# Side-chain substitutions in a minibinder against 2-C-methyl-D-erythritol 2,4-cyclodiphosphate synthase

The starting design is a 77-residue minibinder that lays two helices across helices and loops of its target, 2-C-methyl-D-erythritol 2,4-cyclodiphosphate synthase. All complexes described here are computed models, and the binding outcomes drawn from them are predictions rather than measurements.

Target sequence: MRTDDFKYIYRVGLGTDIHALAKGNRLMLGGVFVEHHSGPIAHSDGDVIIHAVIDAILGATGMGDIGEVFPDDDPEFEDMDSGVMLSNVTRRIEEDRWEVVNLDVTVKVQAPRLKEYKPQMKRSLASLLGMDFAAVNVKAKTNEGLDAVGHEEAVEALAVVLLRQRQRRTL

Starting design: LIAALLRSAITLFDRAARYLREVAKLLRKGREEGDRASEEERERRRRFIRRDLRRAARALRWATRDYEEYRRRRRAQ

Folding the sequences together gives this model.
Amino acid sequence: MRTDDFKYIYRVGLGTDIHALAKGNRLMLGGVFVEHHSGPIAHSDGDVIIHAVIDAILGATGMGDIGEVFPDDDPEFEDMDSGVMLSNVTRRIEEDRWEVVNLDVTVKVQAPRLKEYKPQMKRSLASLLGMDFAAVNVKAKTNEGLDAVGHEEAVEALAVVLLRQRQRRTL
Amino acid sequence: LIAALLRSAITLFDRAARYLREVAKLLRKGREEGDRASEEERERRRRFIRRDLRRAARALRWATRDYEEYRRRRRAQ
């Protein structure tokens, strides 16, 4: 079968998420427990990276935003693990022949330093999305001491995805 | 879809197991600390244990659902 017999539609999605931090809460980022004295205030596990990724995928496929798909007031989703949420979304888009081509994540957190955690985050995200490790990138930035993130009051993530949808050939 | 269901089930079983390992770690730490921990520290640990158990249970339910659907579709092939 020739590869030029298949056509793809390509879509870009952008997602964001931000949460305030509270002392004593645990910090989970990209599906990885990060040792720190503070963590997000959230009804879910507060994983801003995975939430931003979900938001980006929903954007690329036109499915709305994360709050519409996983309403805060639905008891089915209370305390839900973000990986469960992402697996739900990826299964739904795969039914419509979408696949994720690449993922680029930026996480903004003033502390702790995330260098040692990045490989684990990339592996976790790649596994959840069914992607090659090389197609996932994680960038970590401080906010240079500026604003809520820079004052260690919040953690923020942004995600960009490229998706493609395989078109069926009839005949 | 069949491959996606199996991948989802494997991933969710792994996540459930991770939460259960965290619960065990918290329980061991609580045992080692005994009465030396403050009431605030003990309550925080209890809160984390409750949340990890709920999350493990939910991940396990979703993993089981996806695995059963995978098996059903596999037999229909």

On the binder's first helix, Leu5, Thr11 and Leu12 rest against the helical part of the site, while Tyr19 meets target Met28, Phe33 and Asp81. The second helix runs from the loop around target Arg26, past an acidic stretch, to target Met80 and Val84, which binder Trp62 covers. Each variant is built on and compared with the working design, the best so far, which is initially this sequence.

## 1. A4Y

Tyrosine replaces binder Ala4, which lies early in the first helix against target Glu94. Predicted affinity is essentially unchanged, and alanine stays. The tyrosine touches target Thr90, Arg91 and Glu94 and hydrogen-bonds to the backbone of Ser87 and Arg91, while binder Arg55 loses its backbone hydrogen bond to target Asp79. A broader contact evidently need not be a better one.

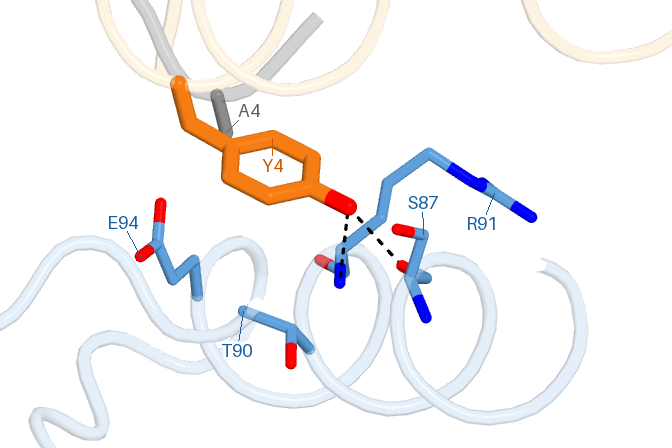
A4Y with target Ser87, Thr90, Arg91 and Glu94, showing the old side chain in gray, the new one in orange and target residues in blue. Only one of the repeated predictions is pictured each time, with dashes for its possible hydrogen bonds; a bond that most other predictions lack is treated as absent in the text.

## 2. Y19K

Binder Tyr19, which lies against target Met28, Phe33 and Asp81 and hydrogen-bonds to the last, becomes lysine. The variant has lower predicted affinity and is set aside. Its pose is too uncertain for new contacts to be described. A flexible, charged side chain is presumably a poor substitute for a ring that covers nonpolar surface and positions a hydroxyl.

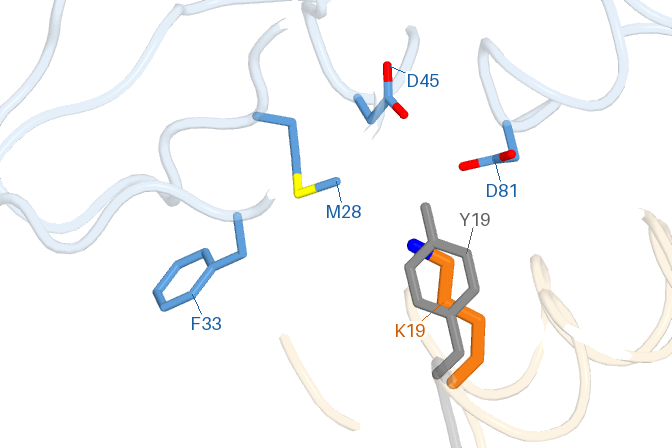
Y19K with target Met28, Phe33, Asp45 and Asp81.

## 3. E22V

Valine takes the place of Glu22, a first-helix residue that forms a salt bridge with target Arg26 and touches target Phe33. Predicted affinity is lower, so glutamate remains. The model gives no reliable placement for this variant. Valine's shorter reach, lack of charge and weaker helix preference could each contribute.

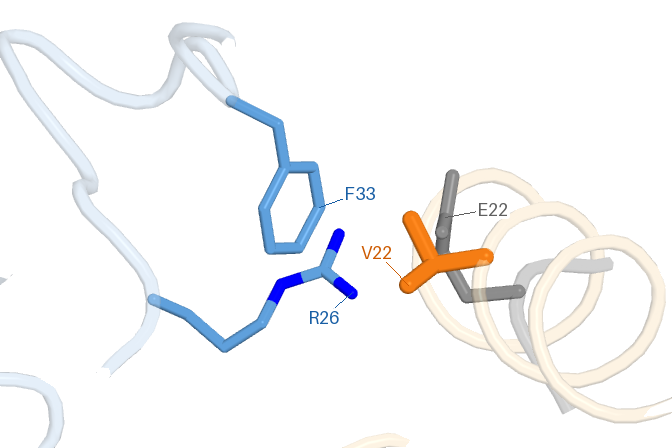
E22V with target Arg26 and Phe33.

## 4. W62Y

On the second helix, Trp62 covers target Met80, Val84 and Asn88, and is here exchanged for tyrosine. Predicted affinity is about the same, and the working design keeps tryptophan. The smaller ring still meets Met80 and Val84, and it adds a hydrogen bond to target Glu76 with no evident net benefit.

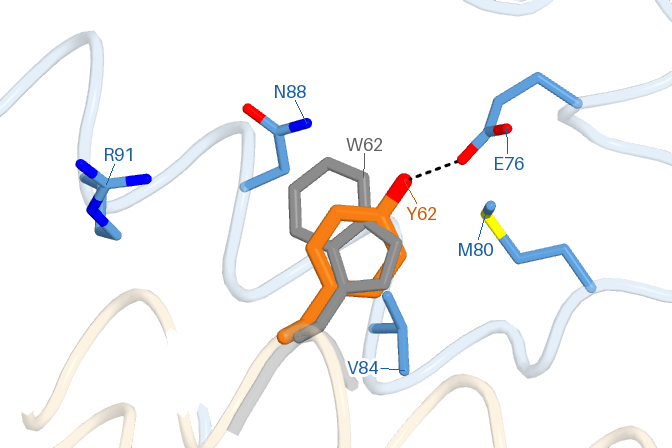
W62Y with target Glu76, Met80, Val84, Asn88 and Arg91.

## 5. W62F

The same tryptophan, over target Met80, Val84 and Asn88, now becomes phenylalanine. This leaves predicted affinity much as it was and is not carried forward. Phenylalanine contacts target Glu76, Met80 and Val84. The similar showing of all three aromatic residues suggests that covering Met80 and Val84 matters more than ring size or hydrogen bonding.

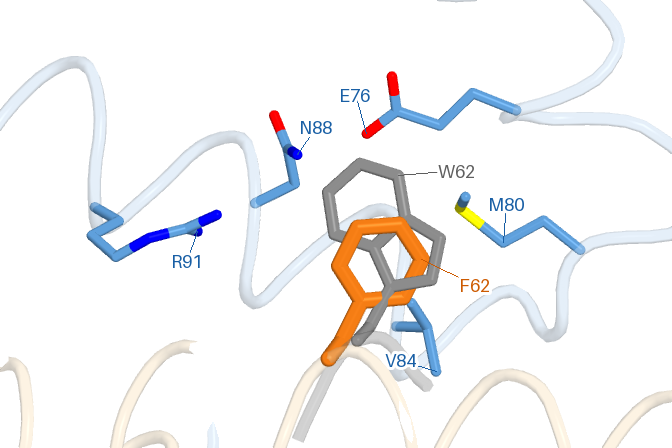
W62F with target Glu76, Met80, Val84, Asn88 and Arg91.

## 6. D66Y

Binder Asp66, one turn further along the second helix, forms a salt bridge with target Arg91. With tyrosine in its place, predicted affinity is much higher, and the variant becomes the working design.

The tyrosine lies against Arg91 and hydrogen-bonds to the backbone of target Asn88. Elsewhere, binder Arg15 and Arg65 gain salt bridges to target Asp45 and Glu76, respectively. Binder Arg58 gains a backbone hydrogen bond to target Pro75, while binder Arg55 loses its own to target Asp79. An aromatic face may suit the arginine better than a short carboxylate does, although the adjustments elsewhere could also contribute.

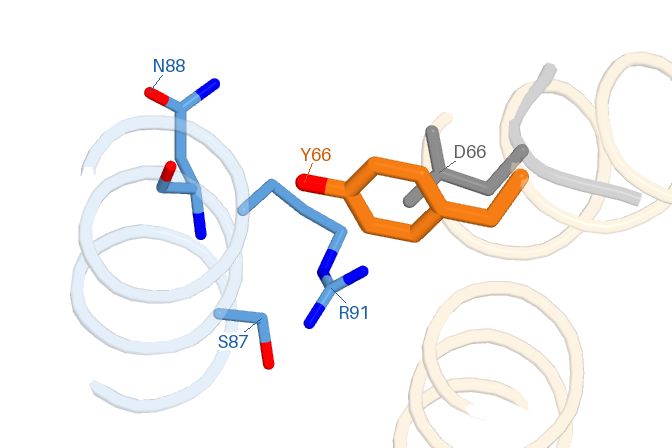
D66Y with target Ser87, Asn88 and Arg91.

## 7. R58Q

Glutamine replaces Arg58, which reaches from the second helix to hydrogen-bond with the backbone of target Pro75. The result is a far higher predicted affinity, and R58Q joins D66Y in the working design. Glutamine settles against target Met80 and hydrogen-bonds to the backbone of Asp81. Binder Arg55 now touches Asp81 and is no longer close to the like charge of target Arg26, though binder Tyr66 loses its hydrogen bond. The shorter, neutral amide probably fits this loop more closely.

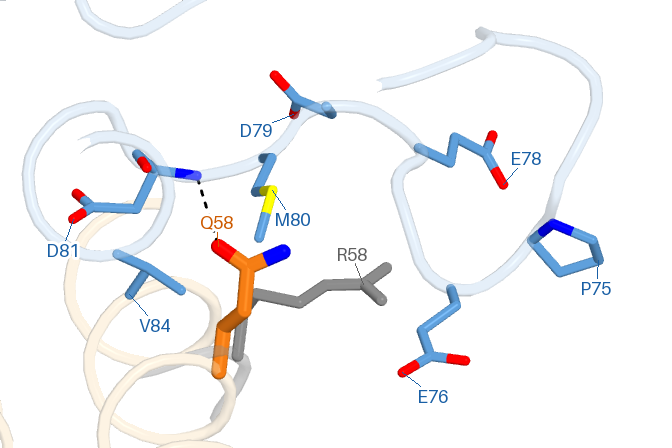
R58Q with target Pro75, Glu76, Glu78, Asp79, Met80, Asp81 and Val84.

## 8. R73D

Late in the second helix, Arg73 pairs with target Glu95 but also lies near the positive charge of target Arg91. Substituting aspartate makes no appreciable difference to predicted affinity, so arginine is retained. The aspartate has no lasting contact with the target, while binder Arg7 picks up target Glu94 and Gly130. Removing an attraction and a repulsion together may roughly balance out.

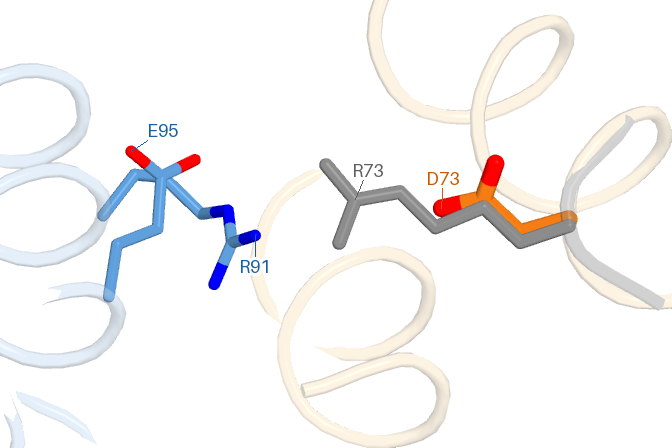
R73D with target Arg91 and Glu95.

## 9. R65S

Serine replaces second-helix Arg65, the salt-bridge partner of target Glu76. Predicted affinity comes out lower, and the substitution is dropped. Serine makes no persistent target contact, and binder Arg55 trades its contact with target Asp81 for a backbone hydrogen bond to Ser44. The missing charge pair is the simplest explanation.

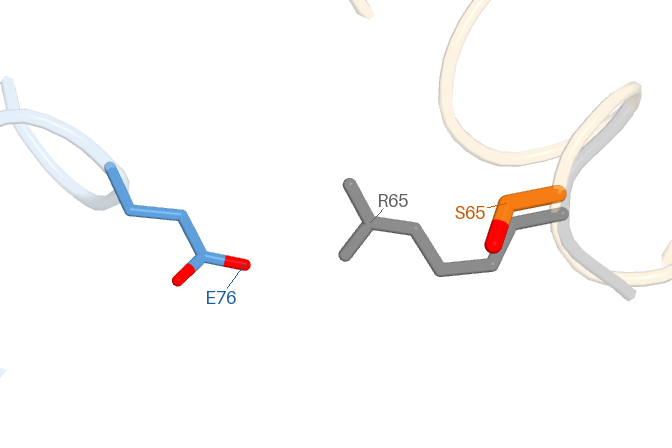
R65S with target Glu76.

## 10. F48Y

Phe48, on the second helix, rests against target Arg26 and is changed to tyrosine. With predicted affinity about level, phenylalanine stays. The tyrosine touches target Asn25 and Arg26 and hydrogen-bonds to the backbone of Gly24 and Arg26. These bonds may do little more than replace those the loop would make with water.

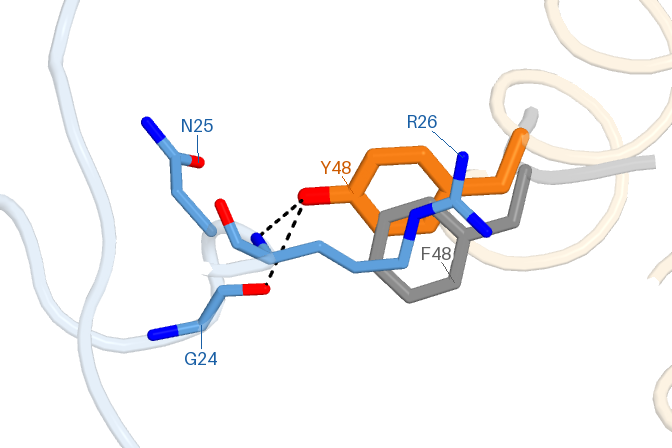
F48Y with target Gly24, Asn25 and Arg26.

## 11. E22D

Binder Glu22, which in the working design lies against target Phe33, is shortened to aspartate. Predicted affinity is much lower, and glutamate is kept. Aspartate forms a salt bridge with target Arg26 but no longer touches Phe33. Binder Tyr19 also loses Phe33, and binder Thr11 loses its packing against target Ser127, despite contacts gained by binder Arg7 and Arg55. Taken with E22V, this suggests that the position needs glutamate's length, and perhaps its helix preference, since charge alone does not suffice.

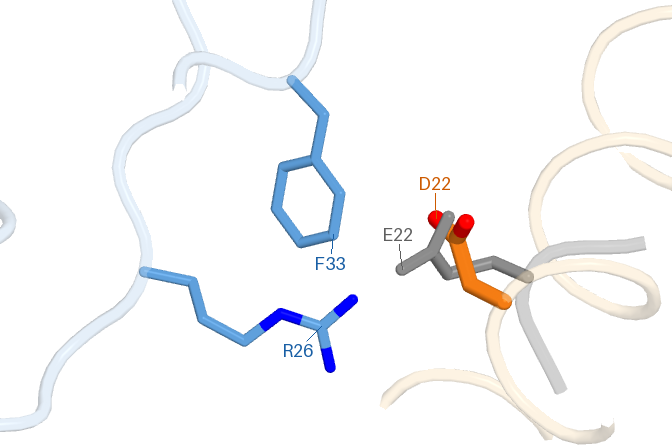
E22D with target Arg26 and Phe33.

## 12. L5R

Arginine is substituted for Leu5, which leans on target Arg91 from the first helix. This variant's predicted affinity is lower, leaving the working design as it is. The new side chain forms a salt bridge with target Glu95 but brings its positive charge close to Arg91. Repulsion and lost nonpolar contact probably outweigh the new pairing.

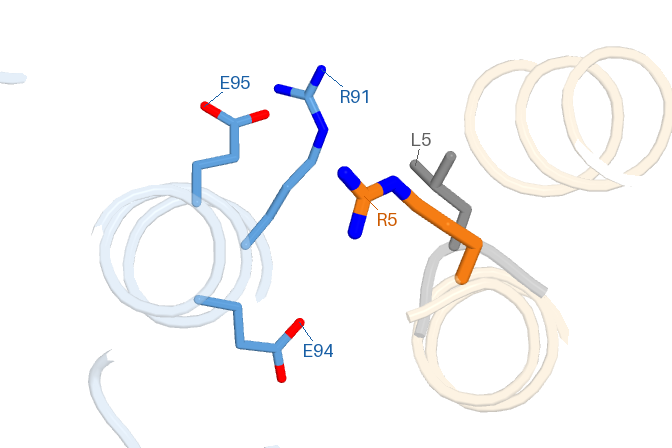
L5R with target Arg91, Glu94 and Glu95.

## 13. R51E

Second-helix Arg51 only grazes target Ala42, His43 and Ser44. Reversing its charge with glutamate gives higher predicted affinity, and the substitution enters the working design. Glu51 forms a salt bridge with target Arg26, and this better charge match is the likely reason. Other contacts shift too: binder Arg7 gains target Glu94 and Gly130, and target Asp79 gains a backbone hydrogen bond from binder Arg54 while losing its salt bridge to binder Arg55.

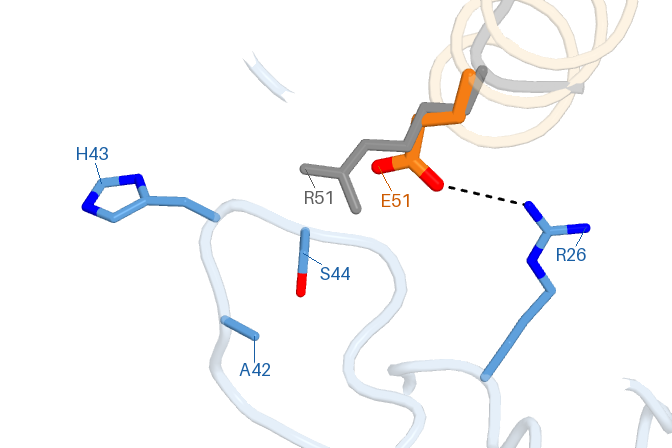
R51E with target Arg26, Ala42, His43 and Ser44.

## 14. Q58E

Binder Gln58, which touches target Met80 and hydrogen-bonds to the backbone of Asp81, becomes glutamate. Predicted affinity is lower, so glutamine stands. Glutamate preserves these contacts and also presses against target Asp81 and Val84, but binder Thr11 loses its packing and backbone hydrogen bond with target Ser127. Because the two side chains are so alike in shape, the likely cost is a negative charge beside an already acidic loop.

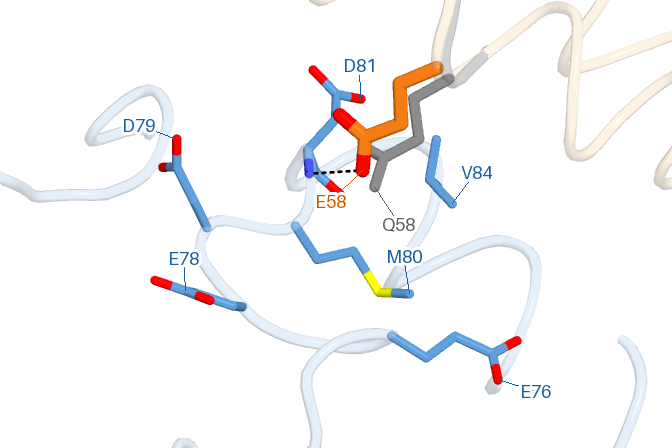
Q58E with target Glu76, Glu78, Asp79, Met80, Asp81 and Val84.

## 15. L60A

Alanine replaces Leu60, a second-helix residue without sustained target contact. Predicted affinity hardly moves, and leucine is retained. Alanine does not engage the target either, consistent with a position outside the interface.

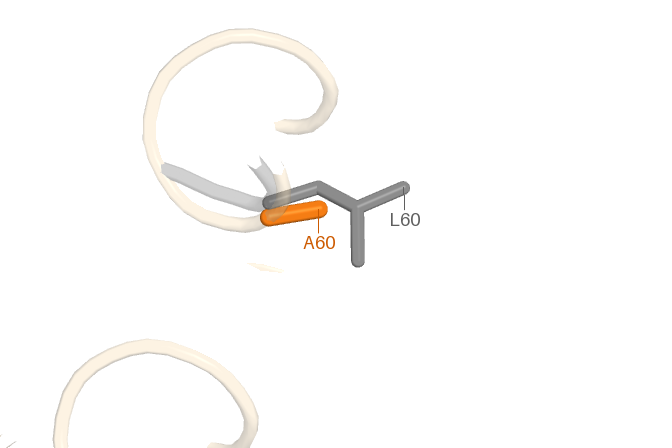
L60A, with no target residue near enough to be drawn.

## The final design and what the target favors

The best design overall is R51E/R58Q/D66Y, whose modelled interface is confident and whose predicted affinity is much higher than that of the starting design.

Final design: LIAALLRSAITLFDRAARYLREVAKLLRKGREEGDRASEEERERRRRFIREDLRRAAQALRWATRYYEEYRRRRRAQ

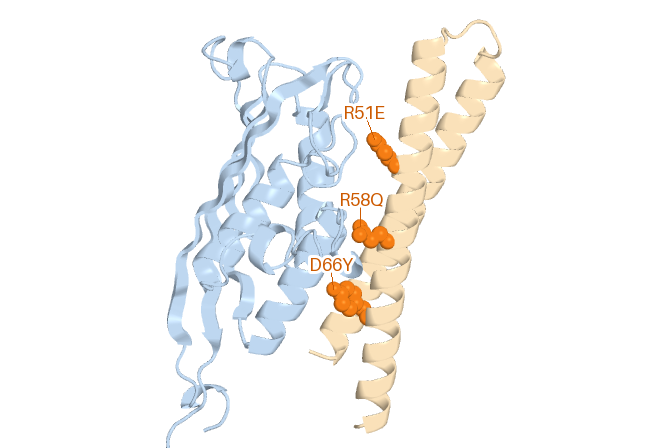
The whole final complex, with the target in pale blue, the binder in pale orange and the side chains of R51E/R58Q/D66Y as orange spheres.

On the binder's first helix, the predictions favor leucine at position 5 against target Arg91, tyrosine at 19 against target Met28, Phe33 and Asp81, and glutamate at 22 reaching Phe33. On the second, they favor glutamate at 51 for target Arg26, neutral glutamine at 58 for target Met80 and Asp81, arginine at 65 for target Glu76, and tyrosine at 66 against Arg91. The aromatic residues tried at binder positions 48 and 62 serve about equally well, and positions 4, 60 and 73 tolerate the substitutions tested.

The predictions argue against lysine at 19, shorter side chains at 22, serine at 65, a positive charge at 5 or 51, and either arginine or glutamate at 58. An added hydrogen bond or salt bridge is no assurance of higher predicted affinity, particularly when it costs packing or brings like charges together.